Antibody Fv variants against an HTH merR-type domain

The antibody Fv described here covered a largely helical face of an HTH merR-type domain-containing protein from Actinomycetota, together with the adjoining strands and loops. This surface combined a small nonpolar patch, an exposed glutamate and several arginines. All structures and effects on binding were computed, and none was checked by experiment.

Target sequence: MVEVKVADGLTVGQVAEASGVAASAVRFYGQHGLISSVRTSGNQRRFGPDAACRVKVARVSQRIGLTVAEVAAVLAELPSDPTPADWGRVHDALVAEAEARIGDLRTQLQLLSSGELLCQL

Starting Fv: VH: QVQLVQSGAEVKKPGSSVKVSCKASGGTSDSFAINWVRQAPGQGLEWMGGIPINGGTTNYAQKFQGRVTITADKSTSTAYMELSSLRSEDTAVYYCAREGSEEDNDDNVTMVWGQGTTVTVSS VL: QSVLTQPPSASGTPGQRVTISCSGSSSLSDDYLVNWYQQLPGTAPKLLIYDNNNRASGVPDRFSGSKSGTSASLAISGLQSEDEADYYCAAIDIGLNLEVFGGGIKLTVL

A model of the two together, with the target as the first chain:
């Protein structure tokens, strides 16, 4: 539909501010394909309107333990113009992953709290 | 063209607090972050934390968590770093820094540093 | 939390190529970006290399950066007397948005 919107996209600085990350992180996520950009005739990066949201999701995903490659796979499932339903599916997947990791940690805590010596676990 | 001007030198007693300001001017971007870095005499650089000038998530080095408060005032383009419970080992030059690239030319990256603020903690 | 280790000093003669290293306590993976800074006596630091291997504006092309495995390197080719300075690496943890500096290395040009 409208190619003009990409040409008027967000700068590195605007994405960094909107997502709460350093400009270095925005450049990194662009380089690794987690967010998409185009270059203007002046060689400036311009990001789509959902870039800040994608960066926030990447940051949350890494904090729960996903690797950069795993985050890239999650974001690659999103279409170029994600709907609220698309974001809802990503949200549900991340919640499930976080809950699984919490469950694993609780299991390990129960083992540590069992009264057994560390080398006997 | 981007400039960072810091508040003047301070002499403080142990147990007190210091608040250093860093005013940004020049440039065309209004979307940037200020980072705070200190350097004790004869020592290396030490990152303390950073904040977007428009506010939002502040990030702190773990070493300073609980003693440092970094804030920003968008209307004056000024960031502040407050360090409490001062000790003699907090004697250092405190720098603020930001990327100096204009928002619309991100392949021309540079860094702008304030002039530094000397904080001396002595009894 | 992360510790970056640099040797305390290095030296070279004019015209030589020198390499300054920076090692993490853990692997410097894709989750970390490395910057390099030069500091002349009595001055604020100057950015040389950002995001592993990009030269900052105004930095001569005889400076180059790289990152591999557990370490990062700053290479200076065609060494000049004005390159005598302190050099710092810094790692930025992209996921946690935290930064840490190495201890610095004093480069002497003989």
């Amino acid at each position: 539909m409208v190619e003009v919107k990409v040409a008027d996209g967000l700068t590195v600085g605007q994405v960094a501010e909107a997502s709460g990350v350093a400009a270095s992180a925005v450049r990194f996520y662009g380089q690794h394909g987690l967010i998409s950009s185009v270059r203007t005739s002046g060689n400036q990066r311009r990001f789509g309107p959902d870039a800040a949201c994608r960066v926030k999701v990447a940051r949350v995903s890494q904090r729960i333990g996903l690797t950069v490659a795993e985050v890239a796979a999650v974001l690659a499932e999103l279409p170029s113009d994600p709907t609220p339903a698309d974001w809802g599916r990503v949200h549900d997947a991340l919640v499930a992953e976080a809950e699984a990791r919490i469950g694993d940690l609780r299991t390990q805590l129960q083992l540590l709290s069992s009264g057994e010596l560390l080398c006997q676990l | 063209q981007v400039q960072l001007v810091q508040s003047g030198a301070e002499v403080k007693k142990p147990g007190s607090s210091v608040k250093v300001s860093c005013k940004a001017s020049g440039g065309t971007s209004d979307s940037f972050a200020i980072n705070w870095v200190r350097q004790a005499p004869g020592q290396g650089l030490e990152w303390m934390g950073g904040i977007p000038i428009n506010g939002g998530t502040t990030n702190y080095a773990q070493k300073f968590q609980g003693r440092v408060t970094i804030t920003a005032d968008k209307s004056t383009s000024t960031a502040y770093m407050e360090l409490s419970s001062l000790r003699s080992e907090d004697t250092a030059v405190y720098y603020c820094a930001r990327e100096g690239s204009e928002e619309d030319n991100d392949d021309n990256v540079t860094m702008v540093w304030g002039q530094g603020t000397t904080v001396t903690v002595s009894s | 939390q992360s510790v970056l280790t640099q040797p305390p000093s290095a030296s070279g003669t004019p015209g030589q190529r020198v390499t300054i290293s920076c090692s993490g306590s853990s692997s410097l993976s894709d989750d970390y970006l490395v910057n390099w800074y030069q500091q002349l006596p009595g001055t604020a630091p100057k950015l040389l290399i950002y995001d592993n291997n990009n030269r900052a504006s105004g930095v001569p092309d005889r400076f180059s950066g790289s990152k591999s495995g557990t370490s990062a390197s700053l290479a200076i080719s065609g060494l000049q007397s004005e390159d005598e300075a302190d050099y710092y690496c810094a790692a930025i943890d992209i996921g946690l948005n935290l930064e840490v500096f190495g201890g610095g290395i004093k480069l002497t040009v003989l």

Binder residues carry the prefix HC (heavy chain) or LC (light chain), and residues without a prefix belong to the target. Numbering runs sequentially along each chain. Each mutant was built on, and compared with, the best design up to that point, called the incumbent.

For HC V109Y + LC L33D, the predicted binding outlook was strongly negative. In the starting design, LC Leu33 in CDR-L1 rested against Ser24 and Phe28, whereas HC Val109 in CDR-H3 only grazed Arg27. The mutant could not be placed reliably on the target, so its contacts were unknown. A carboxylate is a poor substitute for leucine beside a phenyl ring, and the bulky tyrosine may have been hard to accommodate, but the effects could not be separated.

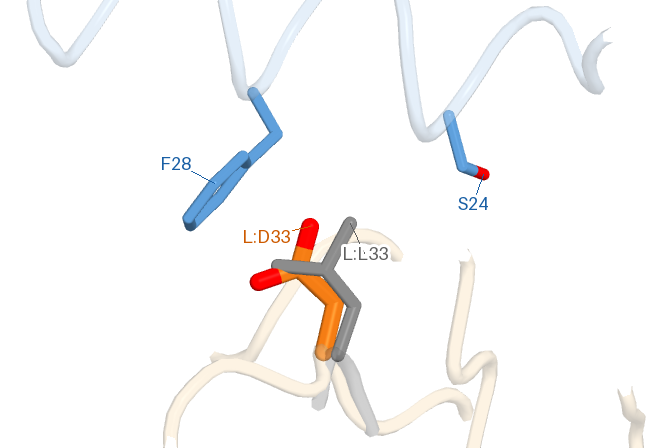
LC L33D near Ser24 and Phe28, with the mutant laid onto the earlier design's pose (old side chain gray, new side chain orange, target residues blue). Each close-up shows one of several predicted models, with close polar atoms joined by dashes; the text follows the consensus of the predictions, so the two can differ.

Against the incumbent, HC S31R + HC E99N was predicted to bind far more weakly. HC Ser31 in CDR-H1 had fitted against Gly13 and Gln14 and hydrogen-bonded to Glu17, while HC Glu99 in CDR-H3 had formed a salt bridge with Arg27. Again, no trustworthy model of the complex emerged. Arginine may have been too large for the serine's place, despite a charge complementary to Glu17, and neutral asparagine could not preserve a salt bridge. Either or both could have been responsible.

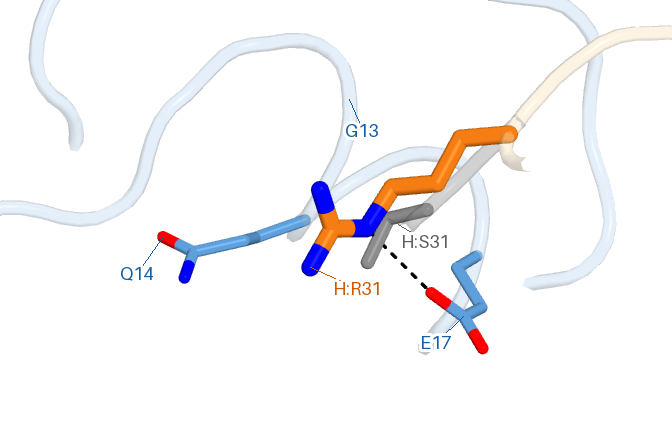
HC S31R with target Gly13, Gln14 and Glu17.

When HC P52F + LC L96T was set against the incumbent, its modelled binding was superior. HC Pro52 in CDR-H2 had made no lasting contact, but the phenylalanine lay against Ala16, Glu17 and Gly20, where small residues at a helix end plausibly left room for a flat ring. In CDR-L3, LC Leu96 had brushed Arg59 and Arg63, and the threonine brushed only Arg59. Elsewhere, the backbones of HC Gly55 and HC Glu103 gained hydrogen bonds to Glu17 and Gln44, respectively. The added packing offered an explanation, although neither mutation was tested alone. Both were carried forward.

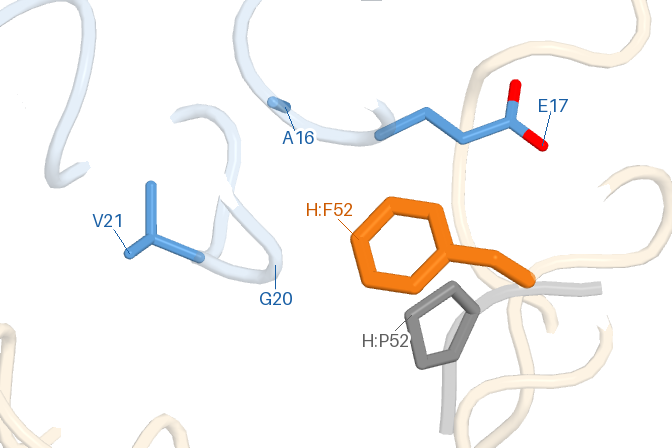
HC P52F with target Ala16, Glu17, Gly20 and Val21.

The computed outlook for HC E102D + HC E103D + HC N105D was neutral, and the incumbent was retained. Within CDR-H3, shortening HC Glu102 removed only marginal contact with Val12 and Gln44. HC Asp103 kept the hydrogen bond to Gln44, which came from its backbone. HC Asp105 still hydrogen-bonded to Asn43, though without the asparagine's packing. The extra negative charge found no salt-bridge partner.

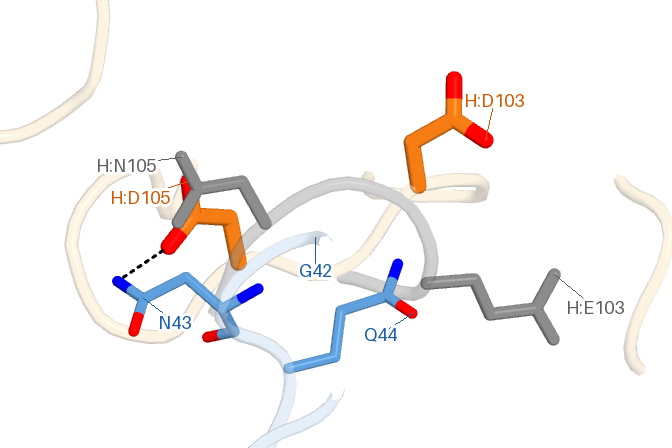
HC E103D and HC N105D with target Gly42, Asn43 and Gln44.

Relative to the incumbent, LC I94Y was expected to bind more weakly. LC Ile94 in CDR-L3 had nestled among Ala25, Phe28 and Tyr29, and the tyrosine kept Ala25 and Phe28 but lost Tyr29. Hydrogen bonds also disappeared between LC Asp51 and Ser24, the LC Gly95 backbone and Arg59, and the HC Glu103 backbone and Gln44, although HC Asn105 gained one to the Gly42 backbone. The larger ring apparently fitted this nonpolar patch less well and disturbed the surrounding interface.

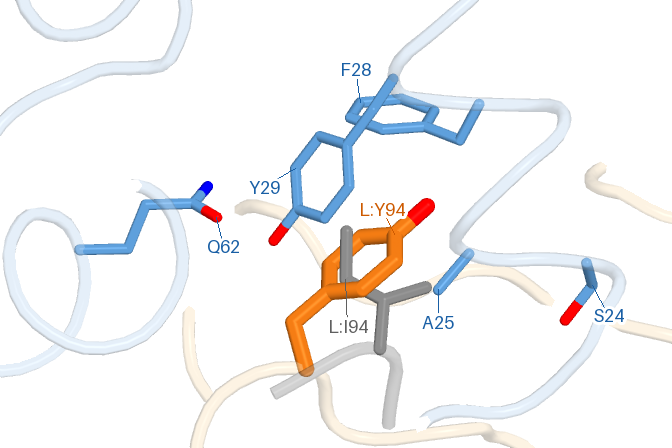
LC I94Y with target Ser24, Ala25, Phe28, Tyr29 and Gln62.

The HC D106I + LC G95D mutant was indistinguishable from the incumbent in predicted binding and was not kept. HC Asp106 in CDR-H3 had engaged Arg45 through packing, a salt bridge and a hydrogen bond to its backbone. Isoleucine instead lay along Arg27, Arg39 and Arg45, whose side chains offer nonpolar surface as well as charge. In CDR-L3, LC Asp95 lost the glycine's backbone hydrogen bond to Arg59 and only skimmed Arg59, Gln62 and Arg63. New packing may have offset the lost polar contacts.

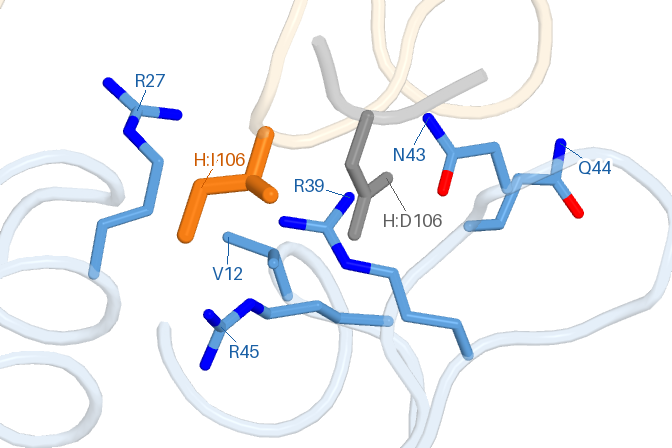
HC D106I with target Val12, Arg27, Arg39, Asn43, Gln44 and Arg45.

For HC E102D + HC N105A, the modelled outlook was neutral, leaving the incumbent in place. HC Asp102 again fell out of contact with Val12 and Gln44. HC Ala105 gave up the hydrogen bond and packing with Asn43 and settled against Gln44. Nearby, HC Glu103 gained a salt bridge with Arg46, and HC Asp104 gained packing and a salt bridge with Arg27, while hydrogen bonds from the HC Glu103 backbone to Gln44 and from HC Asp107 to Asn43 were lost. This acidic loop seemed able to exchange partners at little net cost.

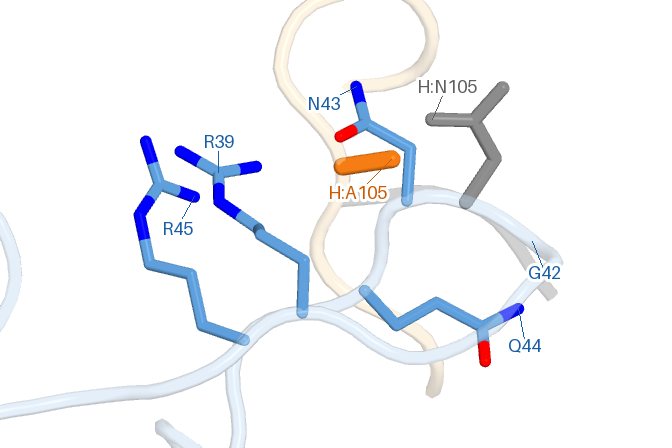
HC N105A with target Arg39, Gly42, Asn43, Gln44 and Arg45.

Compared with the incumbent, HC F52H + HC D104R + HC D106L was predicted to bind equivalently and was set aside. HC His52 preserved the ring packing against Ala16, Glu17 and Gly20 and added a hydrogen bond to the Val21 backbone. HC residue 104 only grazed Gln44, whichever charge it carried. HC Leu106 surrendered the interactions with Arg45 for a faint contact with Gly42, and HC Ser31 lost its packing against Gly13. The histidine may have compensated, or the Arg45 salt bridge may have been worth little.

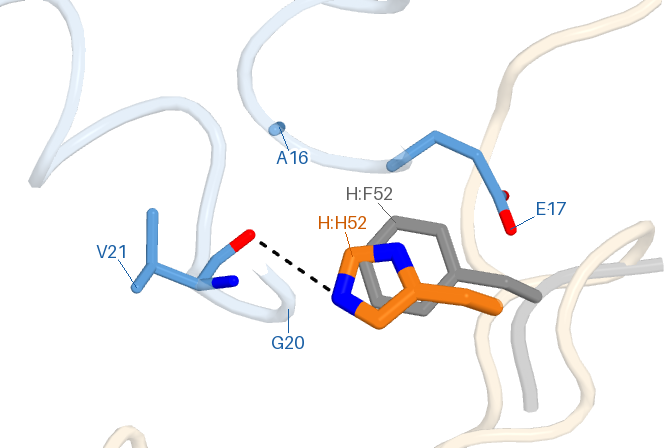
HC F52H with target Ala16, Glu17, Gly20 and Val21.

When LC G95V was compared with the incumbent, its computed binding was superior. Valine retained the glycine's backbone hydrogen bond to Arg59 and added packing against Gln62 and Arg63, although the HC Glu103 backbone lost its bond to Gln44. The gain belonged to this mutation alone. A compact nonpolar side chain probably covered the aliphatic parts of these helical residues, which aspartate had only skimmed. This mutant became the incumbent.

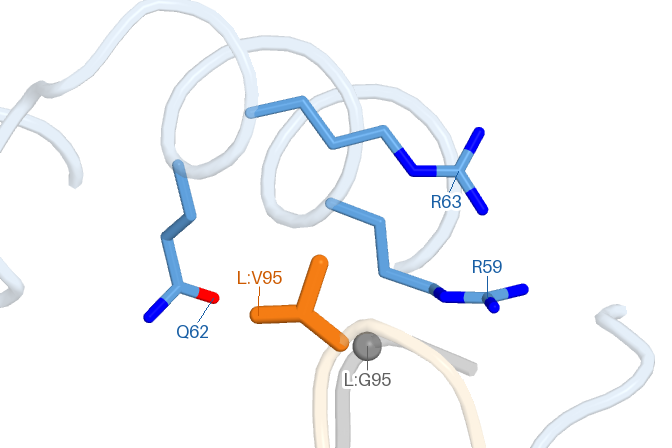
LC G95V with target Arg59, Gln62 and Arg63.

The predicted outlook for HC N105L + LC T96Q was neutral, and neither mutation was retained. HC Leu105 lost the hydrogen bond to the Gly42 backbone but extended its packing from Asn43 to include Gln44. LC Gln96 remained peripheral, brushing Arg63 as well as Arg59. HC Ser31 picked up a hydrogen bond to Glu17, while LC Ile94 slipped off Tyr29. These small changes appeared to cancel.

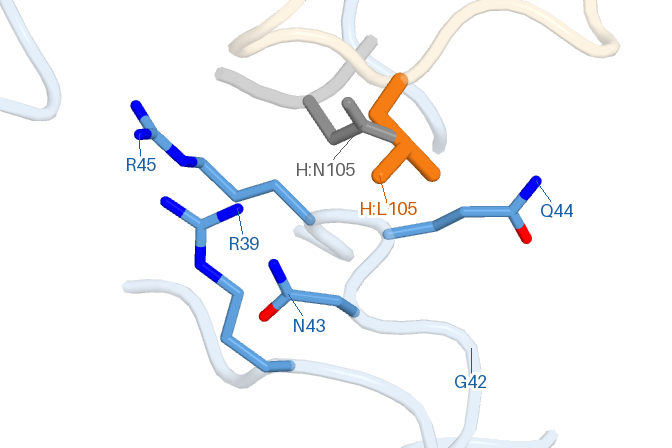
HC N105L with target Arg39, Gly42, Asn43, Gln44 and Arg45.

Against the incumbent, HC N105D + LC T96L gave equivalent modelled binding and was likewise not adopted. HC Asp105 stayed against Asn43 and moved its hydrogen bond there from the Gly42 backbone. The restored LC Leu96, like the threonine, made only glancing contact, now with Arg63 in addition to Arg59. HC Ser31 again gained its bond to Glu17, and LC Ile94 again lost Tyr29. The tolerated return to leucine suggested that LC position 96 mattered little.

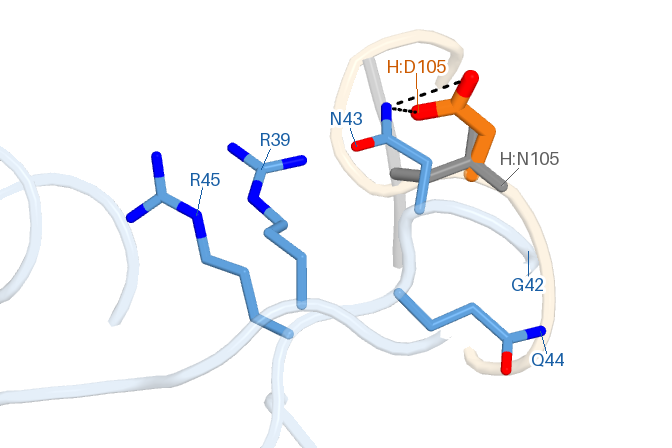
HC N105D with target Arg39, Gly42, Asn43, Gln44 and Arg45.

Set beside the incumbent, LC I94H + LC V95Q was far inferior in predicted binding. Like tyrosine before it, LC His94 reached Ala25 and Phe28 but not Tyr29, and the hydrogen bond from LC Asp51 to Ser24 vanished. LC Gln95 kept the backbone bond to Arg59 but lost the valine's packing against Gln62 and Arg63. Both mutations replaced branched nonpolar side chains with polar ones, and both may have contributed.

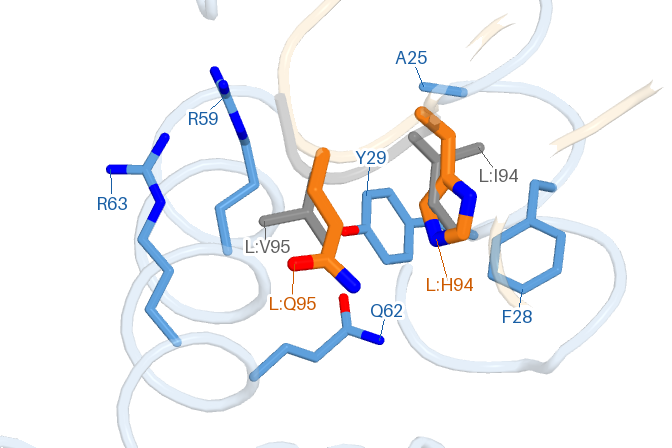
LC I94H and LC V95Q with target Ala25, Phe28, Tyr29, Arg59, Gln62 and Arg63.

For HC S101H + LC D30R + LC Y50R, the computed outlook was positive, and all three mutations were carried forward. In CDR-L1, LC Asp30 had only grazed Phe28, whereas the longer arginine hydrogen-bonded to the Leu66 backbone. Its neighbour LC Asp31 gained packing against Phe28, and HC Ser31 bonded to Glu17. HC residue 101 in CDR-H3 made no persistent contact before or after. In the framework, LC Arg50 lay against Arg27 as the tyrosine had, but brought positive charge close to Arg27 and Arg45, which would ordinarily be unfavourable. The CDR-L1 contacts may have outweighed this, but the individual contributions remained unresolved.

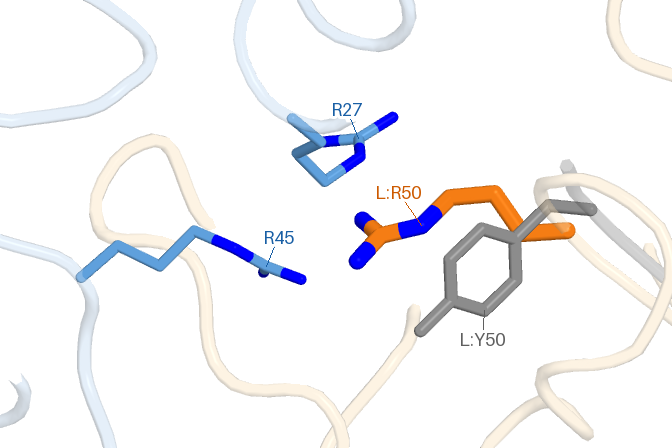
LC Y50R with target Arg27 and Arg45.

Relative to the incumbent, HC N105Q + LC I94D was expected to bind far more weakly. HC Gln105 lost the hydrogen bond to the Gly42 backbone and found no stable replacement. LC Asp94 abandoned Ala25, Phe28 and Tyr29, and its backbone bond to Arg59 dwindled to a slight touch. HC Phe52 no longer covered Gly20, and hydrogen bonds from HC Ser31 to Glu17 and HC Glu103 to Gln44 disappeared. Since HC position 105 had tolerated other residues, a charge at the nonpolar patch was the likelier cause, although it was not isolated.

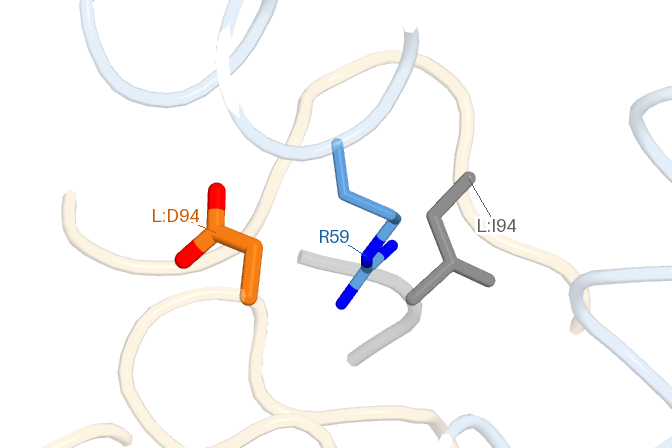
LC I94D near target Arg59, with the old binder laid onto the new pose.

The best design overall carried HC P52F + HC S101H + LC D30R + LC Y50R + LC G95V + LC L96T. It was predicted to bind far better than the starting Fv, and its interface was modelled with confidence.

Final Fv: VH: QVQLVQSGAEVKKPGSSVKVSCKASGGTSDSFAINWVRQAPGQGLEWMGGIFINGGTTNYAQKFQGRVTITADKSTSTAYMELSSLRSEDTAVYYCAREGHEEDNDDNVTMVWGQGTTVTVSS VL: QSVLTQPPSASGTPGQRVTISCSGSSSLSRDYLVNWYQQLPGTAPKLLIRDNNNRASGVPDRFSGSKSGTSASLAISGLQSEDEADYYCAAIDIVTNLEVFGGGIKLTVL

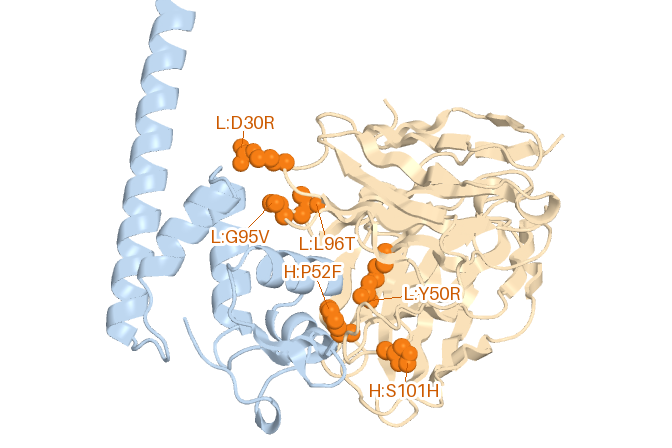
The whole final complex, with the target pale blue, the binder pale orange and side chains that differ from the start as orange spheres.

Taken together, the predictions favoured close packing on the target's helices. They preferred branched nonpolar residues in CDR-L3, with LC Ile94 on Ala25, Phe28 and Tyr29 and LC Val95 on Gln62 and Arg63, and these were the only preferences supported by single mutations. Combined mutants pointed to a ring at HC position 52, phenylalanine or possibly histidine, over Ala16, Glu17 and Gly20. They were also consistent with keeping nonpolar LC Leu33 on Phe28, small polar HC Ser31 beside Glu17, and a long hydrogen-bond donor, LC Arg30, within reach of Leu66.

The favoured design met the target's arginines mostly with acidic residues: HC Glu99 and LC Asp51 at Arg27, HC Asp104 at Arg27 and Arg45, HC Asp106 at Arg39 and Arg45, and HC Glu103 at Arg46. Even so, HC positions 102 to 106 and LC position 96 tolerated change in earlier designs, and LC Arg50 was accommodated, so charge matching alone was a poor guide. The predictions argued against a large ring or a polar or charged residue at LC position 94 and, less certainly, against polar side chains at LC position 95, charge at LC position 33, bulk at HC positions 31 and 109, and loss of the carboxylate at HC position 99.